# Fitting a nanobody to the RelE toxin

The surface this nanobody covers is a patch of strands and loops, with aromatic side chains at its center and charged and polar ones around the rim. It belongs to the addiction module toxin RelE from the Patescibacteria group, and the sequence may represent one domain of the protein. None of these binders has been made or tested, and every structure and binding effect is a prediction.

Target sequence: MYHKHYTKRFQKSFKKVIRSGKIKREEVEFVINILASGDKLAPNYQDHPLHGRFDGFRECHVKGDLLLMYYIKNQELVLVLFDIGTHSELF

Starting nanobody: QVQLVESGGGLVQPGGSLRLSCAASGSISGTFARGWYRQAPGKQRELVAHIFRAGIIEYADSVKGRFTISRDNAKNTVYLQMNSLKPEDTAVYYCNEERRPRGYTSPTSGRFDDSWGQGTQVTVSS

A model of the two together, with the target as the first chain:
């Protein structure tokens, strides 16, 4: 069980994504809640680590081309929701 | 193993400035983020600023516009420039390094991968 931390960067991007109508708030929170519980996401979410300059971050596919970028602070048991958006918006 | 040494703390009047330094020694491979946390008496340790290996910078809302984090990779040193200091900035400031080991493939594989300095006291008193 991880405490959720929504970064300011994530909050701004999330508001933008929800207002666009591409996804419902509960669809994103469903994925976040699974991650916060420590459970494994189903394979269709393609949860995986990032590499190179983003080494230490992880991403998963929430729906379609929408990606959730996050990392874990293991000592503090915190799930950090870092950003959300399409590949081109994040990278 | 990484060792972190803070310096630059002290007593300063409101509105004053201080510059904190955090030198890292030992193996620095696998660095994810470096930053500053602070802890006031009776309060939990809180984030002040992060700089990620990617170059992304995050600040706590309470310090944004007043504090600037920077790094010198050649010296393995991270700085926190603190301007317009307020009494509520009084705390012990801790330098932190978050590491992710090579081959990190699971959210839980990075246990005990953070390093902390011993802390430096910053006191802002009128």
């Amino acid at each position: 069980m991880y405490h959720k931390h929504y970064t300011k960067r994530f909050q701004k991007s999330f508001k933008k994504v929800i207002r666009s109508g591409k996804i419902k708030r509960e669809e994103v929170e469903f994925v976040i809640n699974i991650l916060a519980s420590g459970d494994k996401l189903a394979p269709n979410y393609q949860d995986h680590p990032l590499h190179g300059r983003f080494d230490g971050f992880r991403e998963c596919h929430v729906k379609g081309d929408l990606l959730l970028m996050y990392y874990i602070k293991n000592q503090e048991l915190v799930l950090v929701l870092f950003d959300i958006g399409t590949h081109s918006e994040l990278f | 193993q990484v060792q972190l040494v803070e310096s630059g703390g002290g007593l300063v009047q409101p509105g004053g400035s201080l510059r904190l330094s955090c030198a890292a020694s030992g193996s620095i491979s696998g660095t994810f983020a470096r930053g500053w946390y602070r802890q006031a008496p009776g309060k939990q340790r809180e984030l002040v600023a992060h700089i990620f290996r990617a170059g992304i910078i995050e600040y706590a809302d309470s310090v944004k516009g007043r504090f600037t984090i920077s790094r010198d990779n050649a010296k393995n040193t991270v700085y926190l420039q603190m301007n317009s200091l307020k009494p509520e900035d009084t705390a012990v400031y801790y330098c932190n390094e978050e590491r992710r080991p090579r081959g990190y493939t699971s959210p839980t594989s990075g246990r005990f991968d953070d390093s902390w300095g011993q802390g430096t006291q910053v006191t802002v008193s009128s």

Numbering is sequential along each chain, with no antibody scheme applied. At the start, the binder's Phe32 and Phe52 rest on the target's Phe57 and Tyr71, while the long CDR3 loop reaches toward target residues 72 to 75. Each variant is built on the current lead and compared with it.

## CDR3 and the aromatic center

S109A, in CDR3, scores level with the starting design. The serine only brushes the target's Asn74 and the alanine makes no lasting contact, so the hydroxyl seems to contribute little here. The lead stays as it is.

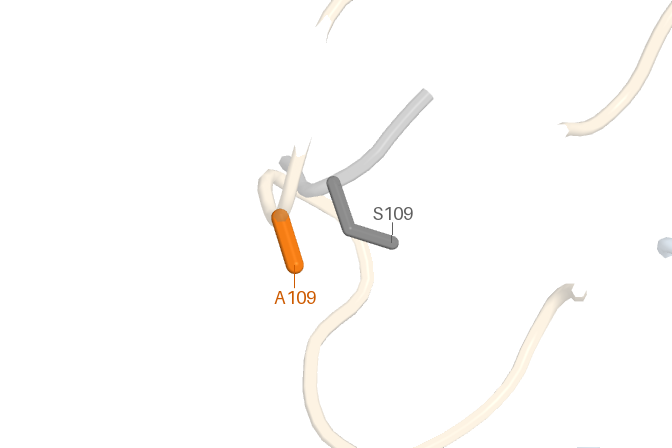
S109A, with no target residue near enough to draw; in close-ups the old side chain is gray, the new one orange and the target blue. Only one of the repeated predictions is pictured each time, with dashes for its possible hydrogen bonds; the description keeps to bonds found in a majority of the models.

F32Y, P107F, G110A and F112K together are predicted to impair binding severely. In the lead, CDR1's Phe32 lies against the target's Asp55, Gly56, Phe57 and Tyr71, and Pro107 against its Arg58 and Ile72. Larger side chains might crowd either spot, but the variant has no reliable pose to check.

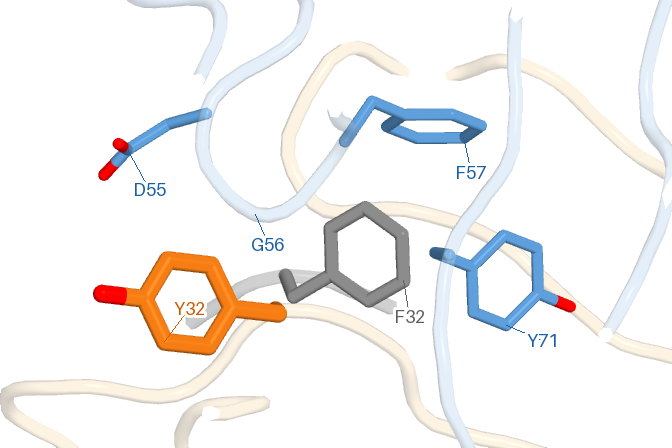
F32Y beside the target's Asp55, Gly56, Phe57 and Tyr71.

Pairing S106Q with P107L makes no real difference to predicted binding, and neither is kept. Gln106 finds no stable partner. Leu107 gives up the proline's contact with the target's Arg58, but nestles against Leu35, Tyr70 and Ile72 and hydrogen-bonds to Tyr2 through its backbone, apparently an even trade.

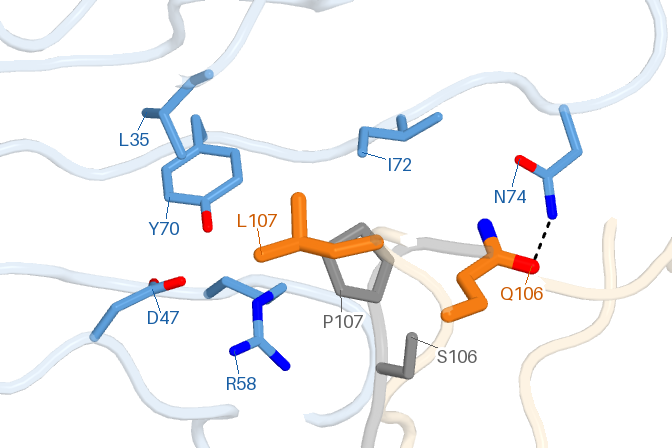
P107L and S106Q with target residues including Leu35, Arg58, Tyr70 and Ile72.

With T108G and D113Y, the nanobody is less likely to bind, by the model. Thr108 had rested on the target's Tyr2, while Asp113 only grazed Gln75. Glycine removes that packing and may loosen the loop, though the new pose is too uncertain to say.

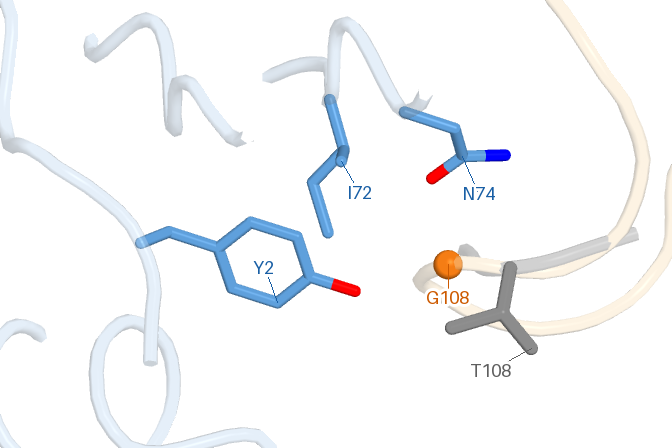
T108G near the target's Tyr2, Ile72 and Asn74.

The combination of F32W, R100N, R111T and D114N scores far below the lead. It enlarges the central Phe32 and shortens Arg100, which had touched the target's Gly56 and hydrogen-bonded to the Ile72 backbone. Either could matter, but no dependable pose emerges.

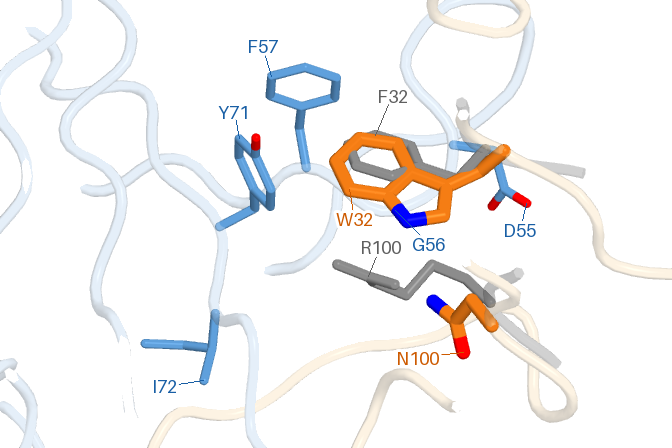
F32W and R100N with the target's Asp55, Gly56, Phe57, Tyr71 and Ile72.

I57V, E98L, R100W and G110L are computed to be unfavorable as a set. They remove Glu98's salt bridge to the target's Lys73 and again replace Arg100. The model cannot place this variant with confidence, so the cause remains open.

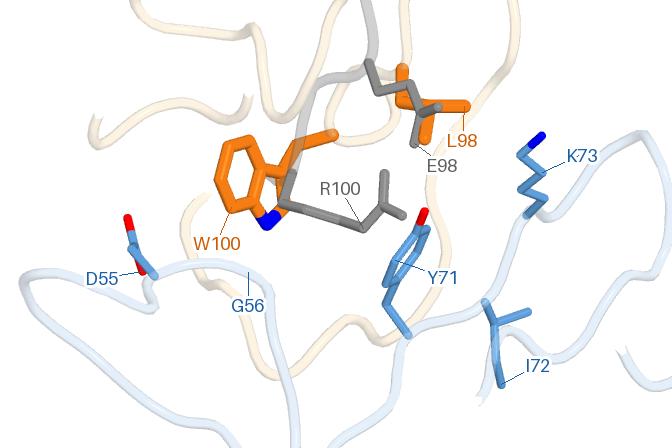
R100W and E98L with target residues including Gly56, Ile72 and Lys73.

## The edge from Ile72 to Glu76

D114T, alone in CDR3, is predicted to improve binding greatly and becomes the current lead. The aspartate lay against the target's Gln75, whereas the threonine packs on Glu76. A neutral side chain plausibly suits that acidic neighbor better than another negative charge.

The pose also shifts. In CDR2, Ile56 moves from the target's Phe82 to Phe54, and Ala54 loses its Phe54 contact and a backbone hydrogen bond. The binder's Phe112, once peripheral, now packs on Gly56 and Tyr71 and pairs backbone to backbone with Ile72 and Asn74.

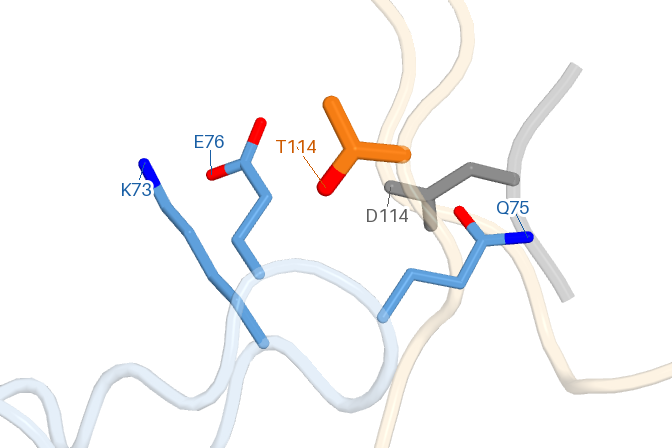
D114T beside the target's Lys73, Gln75 and Glu76.

F112Q scores far below this new lead. Glutamine loses the ring's packing and the backbone pairing, making only a backbone hydrogen bond to the target's Gln75. The pose moves, and the binder's Gly110 lets go of Ile72. The ring probably anchors this stretch of CDR3 along the target's strand.

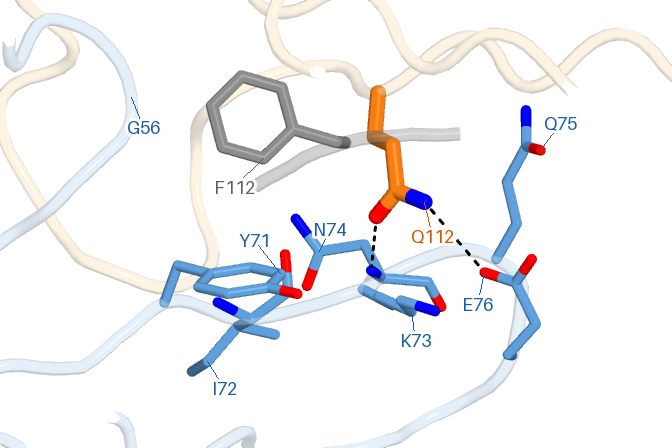
F112Q with the target's Gly56, Tyr71 and the stretch from Ile72 to Glu76.

## CDR2 and the aromatic cluster

Combining F52M with D113S makes binding much less likely, by the model. Phe52 of CDR2 had packed on the target's Phe57, Tyr71 and Phe82, and Asp113 had hydrogen-bonded to Asn74 and touched Gln75. The pose is now unreliable, and either substitution could be responsible.

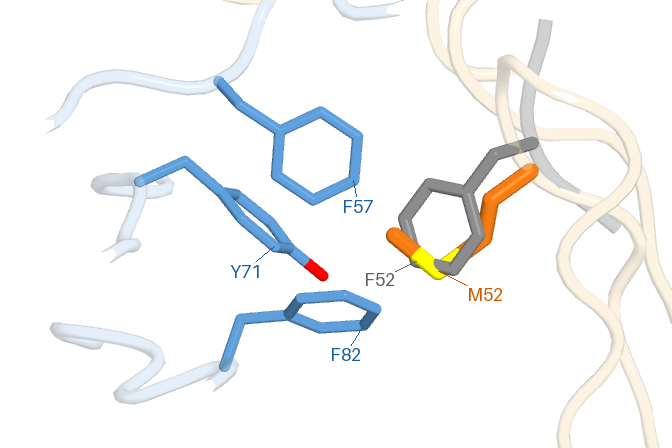
F52M, from the paired variant, with the target's Phe57, Tyr71 and Phe82.

F52M by itself is computed to be strongly unfavorable. Methionine touches the same aromatic residues, while elsewhere a salt bridge to the target's Lys8 forms and a backbone hydrogen bond to Arg58 breaks. The contacts hardly explain so large a drop, though a flat, rigid ring may fit among aromatics better than a flexible chain.

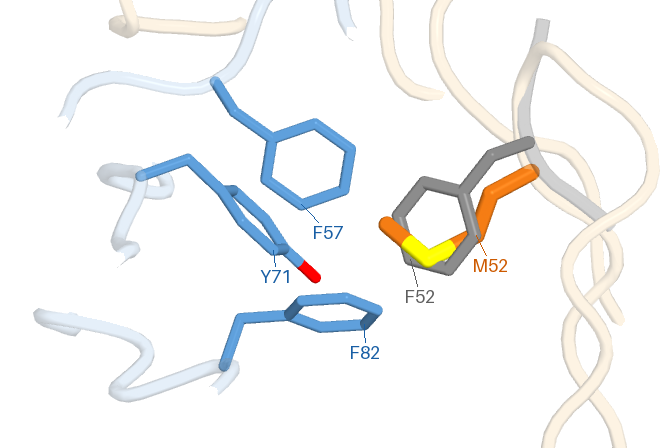
F52M alone with the target's Phe57, Tyr71 and Phe82.

## The rim around Arg58 and Lys73

S106E with P107E scores above the current lead, and both carry forward. Where Ser106 had no steady partner, Glu106 packs on the target's Pro49 and hydrogen-bonds to Arg58 through its backbone. Glu107 makes no lasting contact.

The binder's Arg100 gains a salt bridge to Asp55 and its Ser109 a hydrogen bond to Arg58, while Thr108 and Asp113 lose hydrogen bonds. Neither glutamate forms a salt bridge, so the benefit may come from the loop resettling.

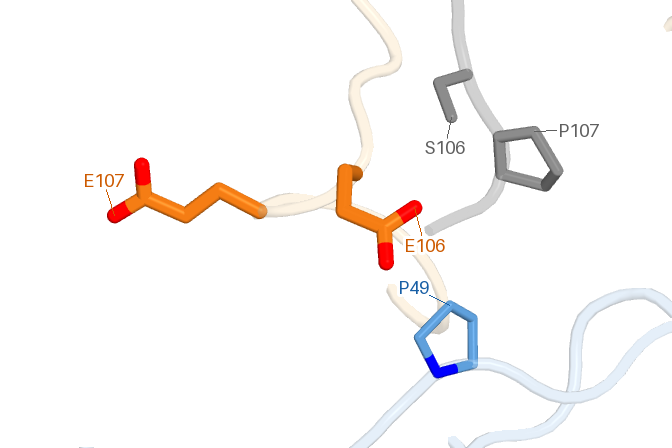
S106E and P107E near the target's Pro49, with the old binder laid onto the new pose.

Together, T31V, A33L, I57D and E98L are predicted to improve binding, giving a new lead. Leu98 surrenders the salt bridge to the target's Lys73 but still packs on it and adds Tyr71, which Leu33 also grazes. Val31 and Asp57 make little or no contact. Elsewhere, the binder's Asp61 pairs with Lys8, Asp113 regains Asn74, and Thr114 replaces Trp116 in hydrogen-bonding to Glu76.

Leucine plausibly suits the tyrosine ring and the lysine's hydrocarbon stem. Yet E98L also appeared in a lower-scoring set before the pose shifted, so its value may depend on context, and it cannot take sole credit.

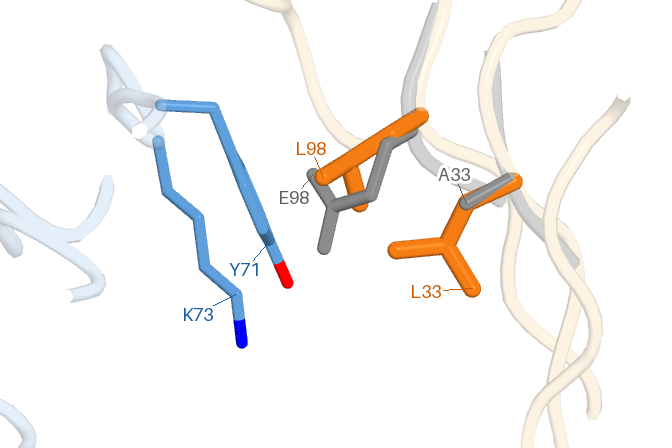
E98L and A33L beside the target's Tyr71 and Lys73.

## Across the CDR loops

A variant carrying F32E, E58Q, S109G and G110Q falls far below the lead in score, with no trustworthy pose. It puts a charge where Phe32 met the target's Gly56, Phe57 and Tyr71. It also removes Glu58's salt bridge to Arg9 and Ser109's hydrogen bond to Arg58, and adds bulk at the backbone-paired Gly110. Any of these could hurt.

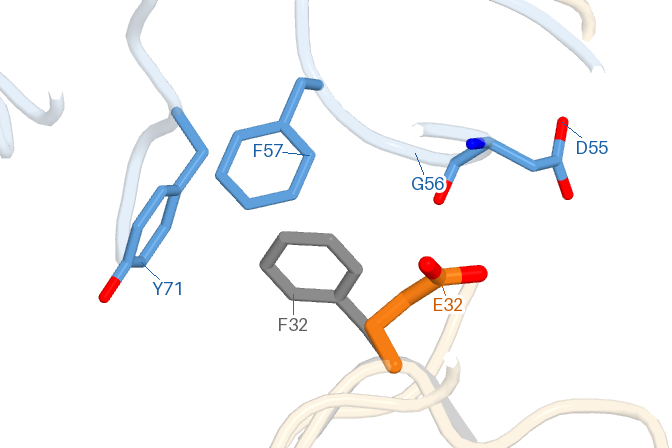
F32E with the target's Asp55, Gly56, Phe57 and Tyr71, the variant laid onto the earlier design's pose.

R53S, L98K, Y104F and F112W sharply impair predicted binding. Positions 53 and 104 had little contact to lose. Lys98 gains a salt bridge to the target's Glu76, but both it and Trp112 lose Tyr71. The binder's Gly110 and Arg111 also release Ile72, suggesting that CDR3 is less well seated.

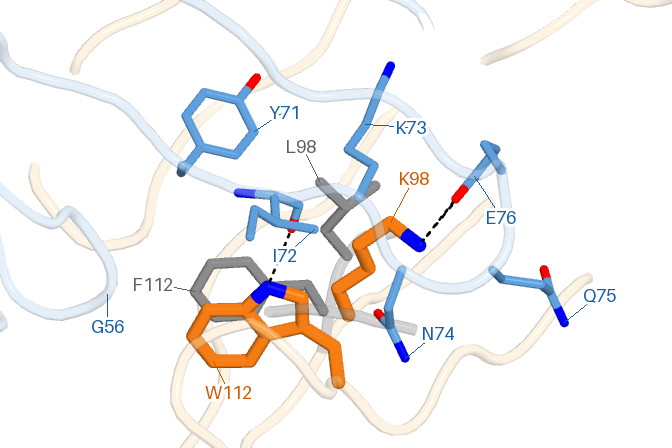
F112W and L98K with target residues including Gly56, Tyr71, Lys73 and Glu76.

The model finds binding far less likely with E106G, S109R, R111K and T114S. Gly106 loses the target's Pro49, Lys111 loses Tyr2 and Ile72, and Ser114 loses Glu76. Arg109 makes new contacts, including hydrogen bonds to the Gly38 and Asp39 backbone, but brings its positive charge close to the target's Arg58. The losses and likely repulsion seem to outweigh the gains.

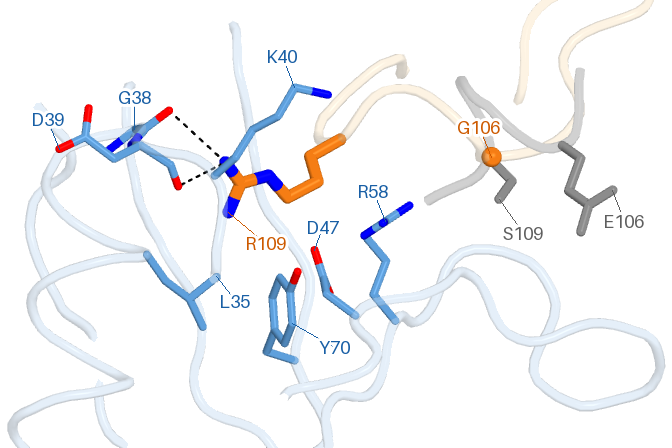
S109R and E106G with target residues including Gly38, Asp39 and Arg58, the old binder laid onto the new pose.

A54Y, P101W, Y104D and F112I are computed to be highly unfavorable together. Phe112's ring is gone again, and bulky aromatics replace Ala54, which touched the target's Arg53, and Pro101, which skimmed Asn74. With the pose uncertain, these effects cannot be separated.

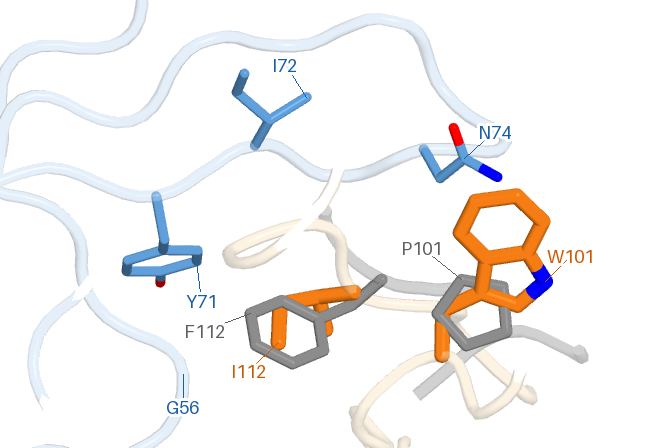
F112I and P101W with the target's Gly56, Tyr71, Ile72 and Asn74.

## What this surface asks of a binder

The best design carries T31V, A33L, I57D, E98L, S106E, P107E and D114T. It scores far above the start, and its interface is predicted with confidence.

Final nanobody: QVQLVESGGGLVQPGGSLRLSCAASGSISGVFLRGWYRQAPGKQRELVAHIFRAGIDEYADSVKGRFTISRDNAKNTVYLQMNSLKPEDTAVYYCNELRRPRGYTEETSGRFDTSWGQGTQVTVSS

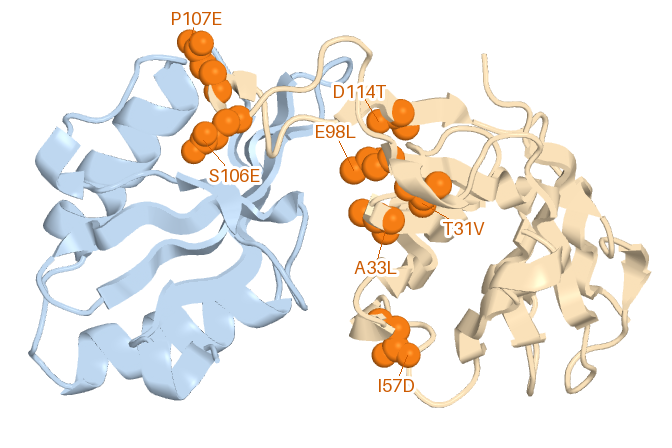
The final complex, with the target pale blue, the binder pale orange and side chains that differ from the start as orange spheres.

The predictions favor phenylalanines at binder positions 32, 52 and 112, gathered around the target's Tyr71. Single substitutions support 52 and 112, while 32 was only changed alongside others. Leu98 adds nonpolar packing beside them, and Ile56 covers the target's Phe54 and Phe82.

Along the target's Ile72 to Glu76, the model prefers CDR3 lying backbone to backbone through Gly110 and Phe112, with Arg111 and Asp113 adding hydrogen bonds. Small, neutral threonine at 114 is the clearest individual gain.

At the rim, the favored design pairs the binder's Glu58, Asp61 and Arg100 with the target's Arg9, Lys8 and Asp55, respectively, while Glu106 and Ser109 hydrogen-bond to Arg58. The predictions argue against flexible or polar replacements for the central rings and against aspartate at 114. More tentatively, they also discourage larger rings at 32 or 112 and a positive charge beside the target's Arg58.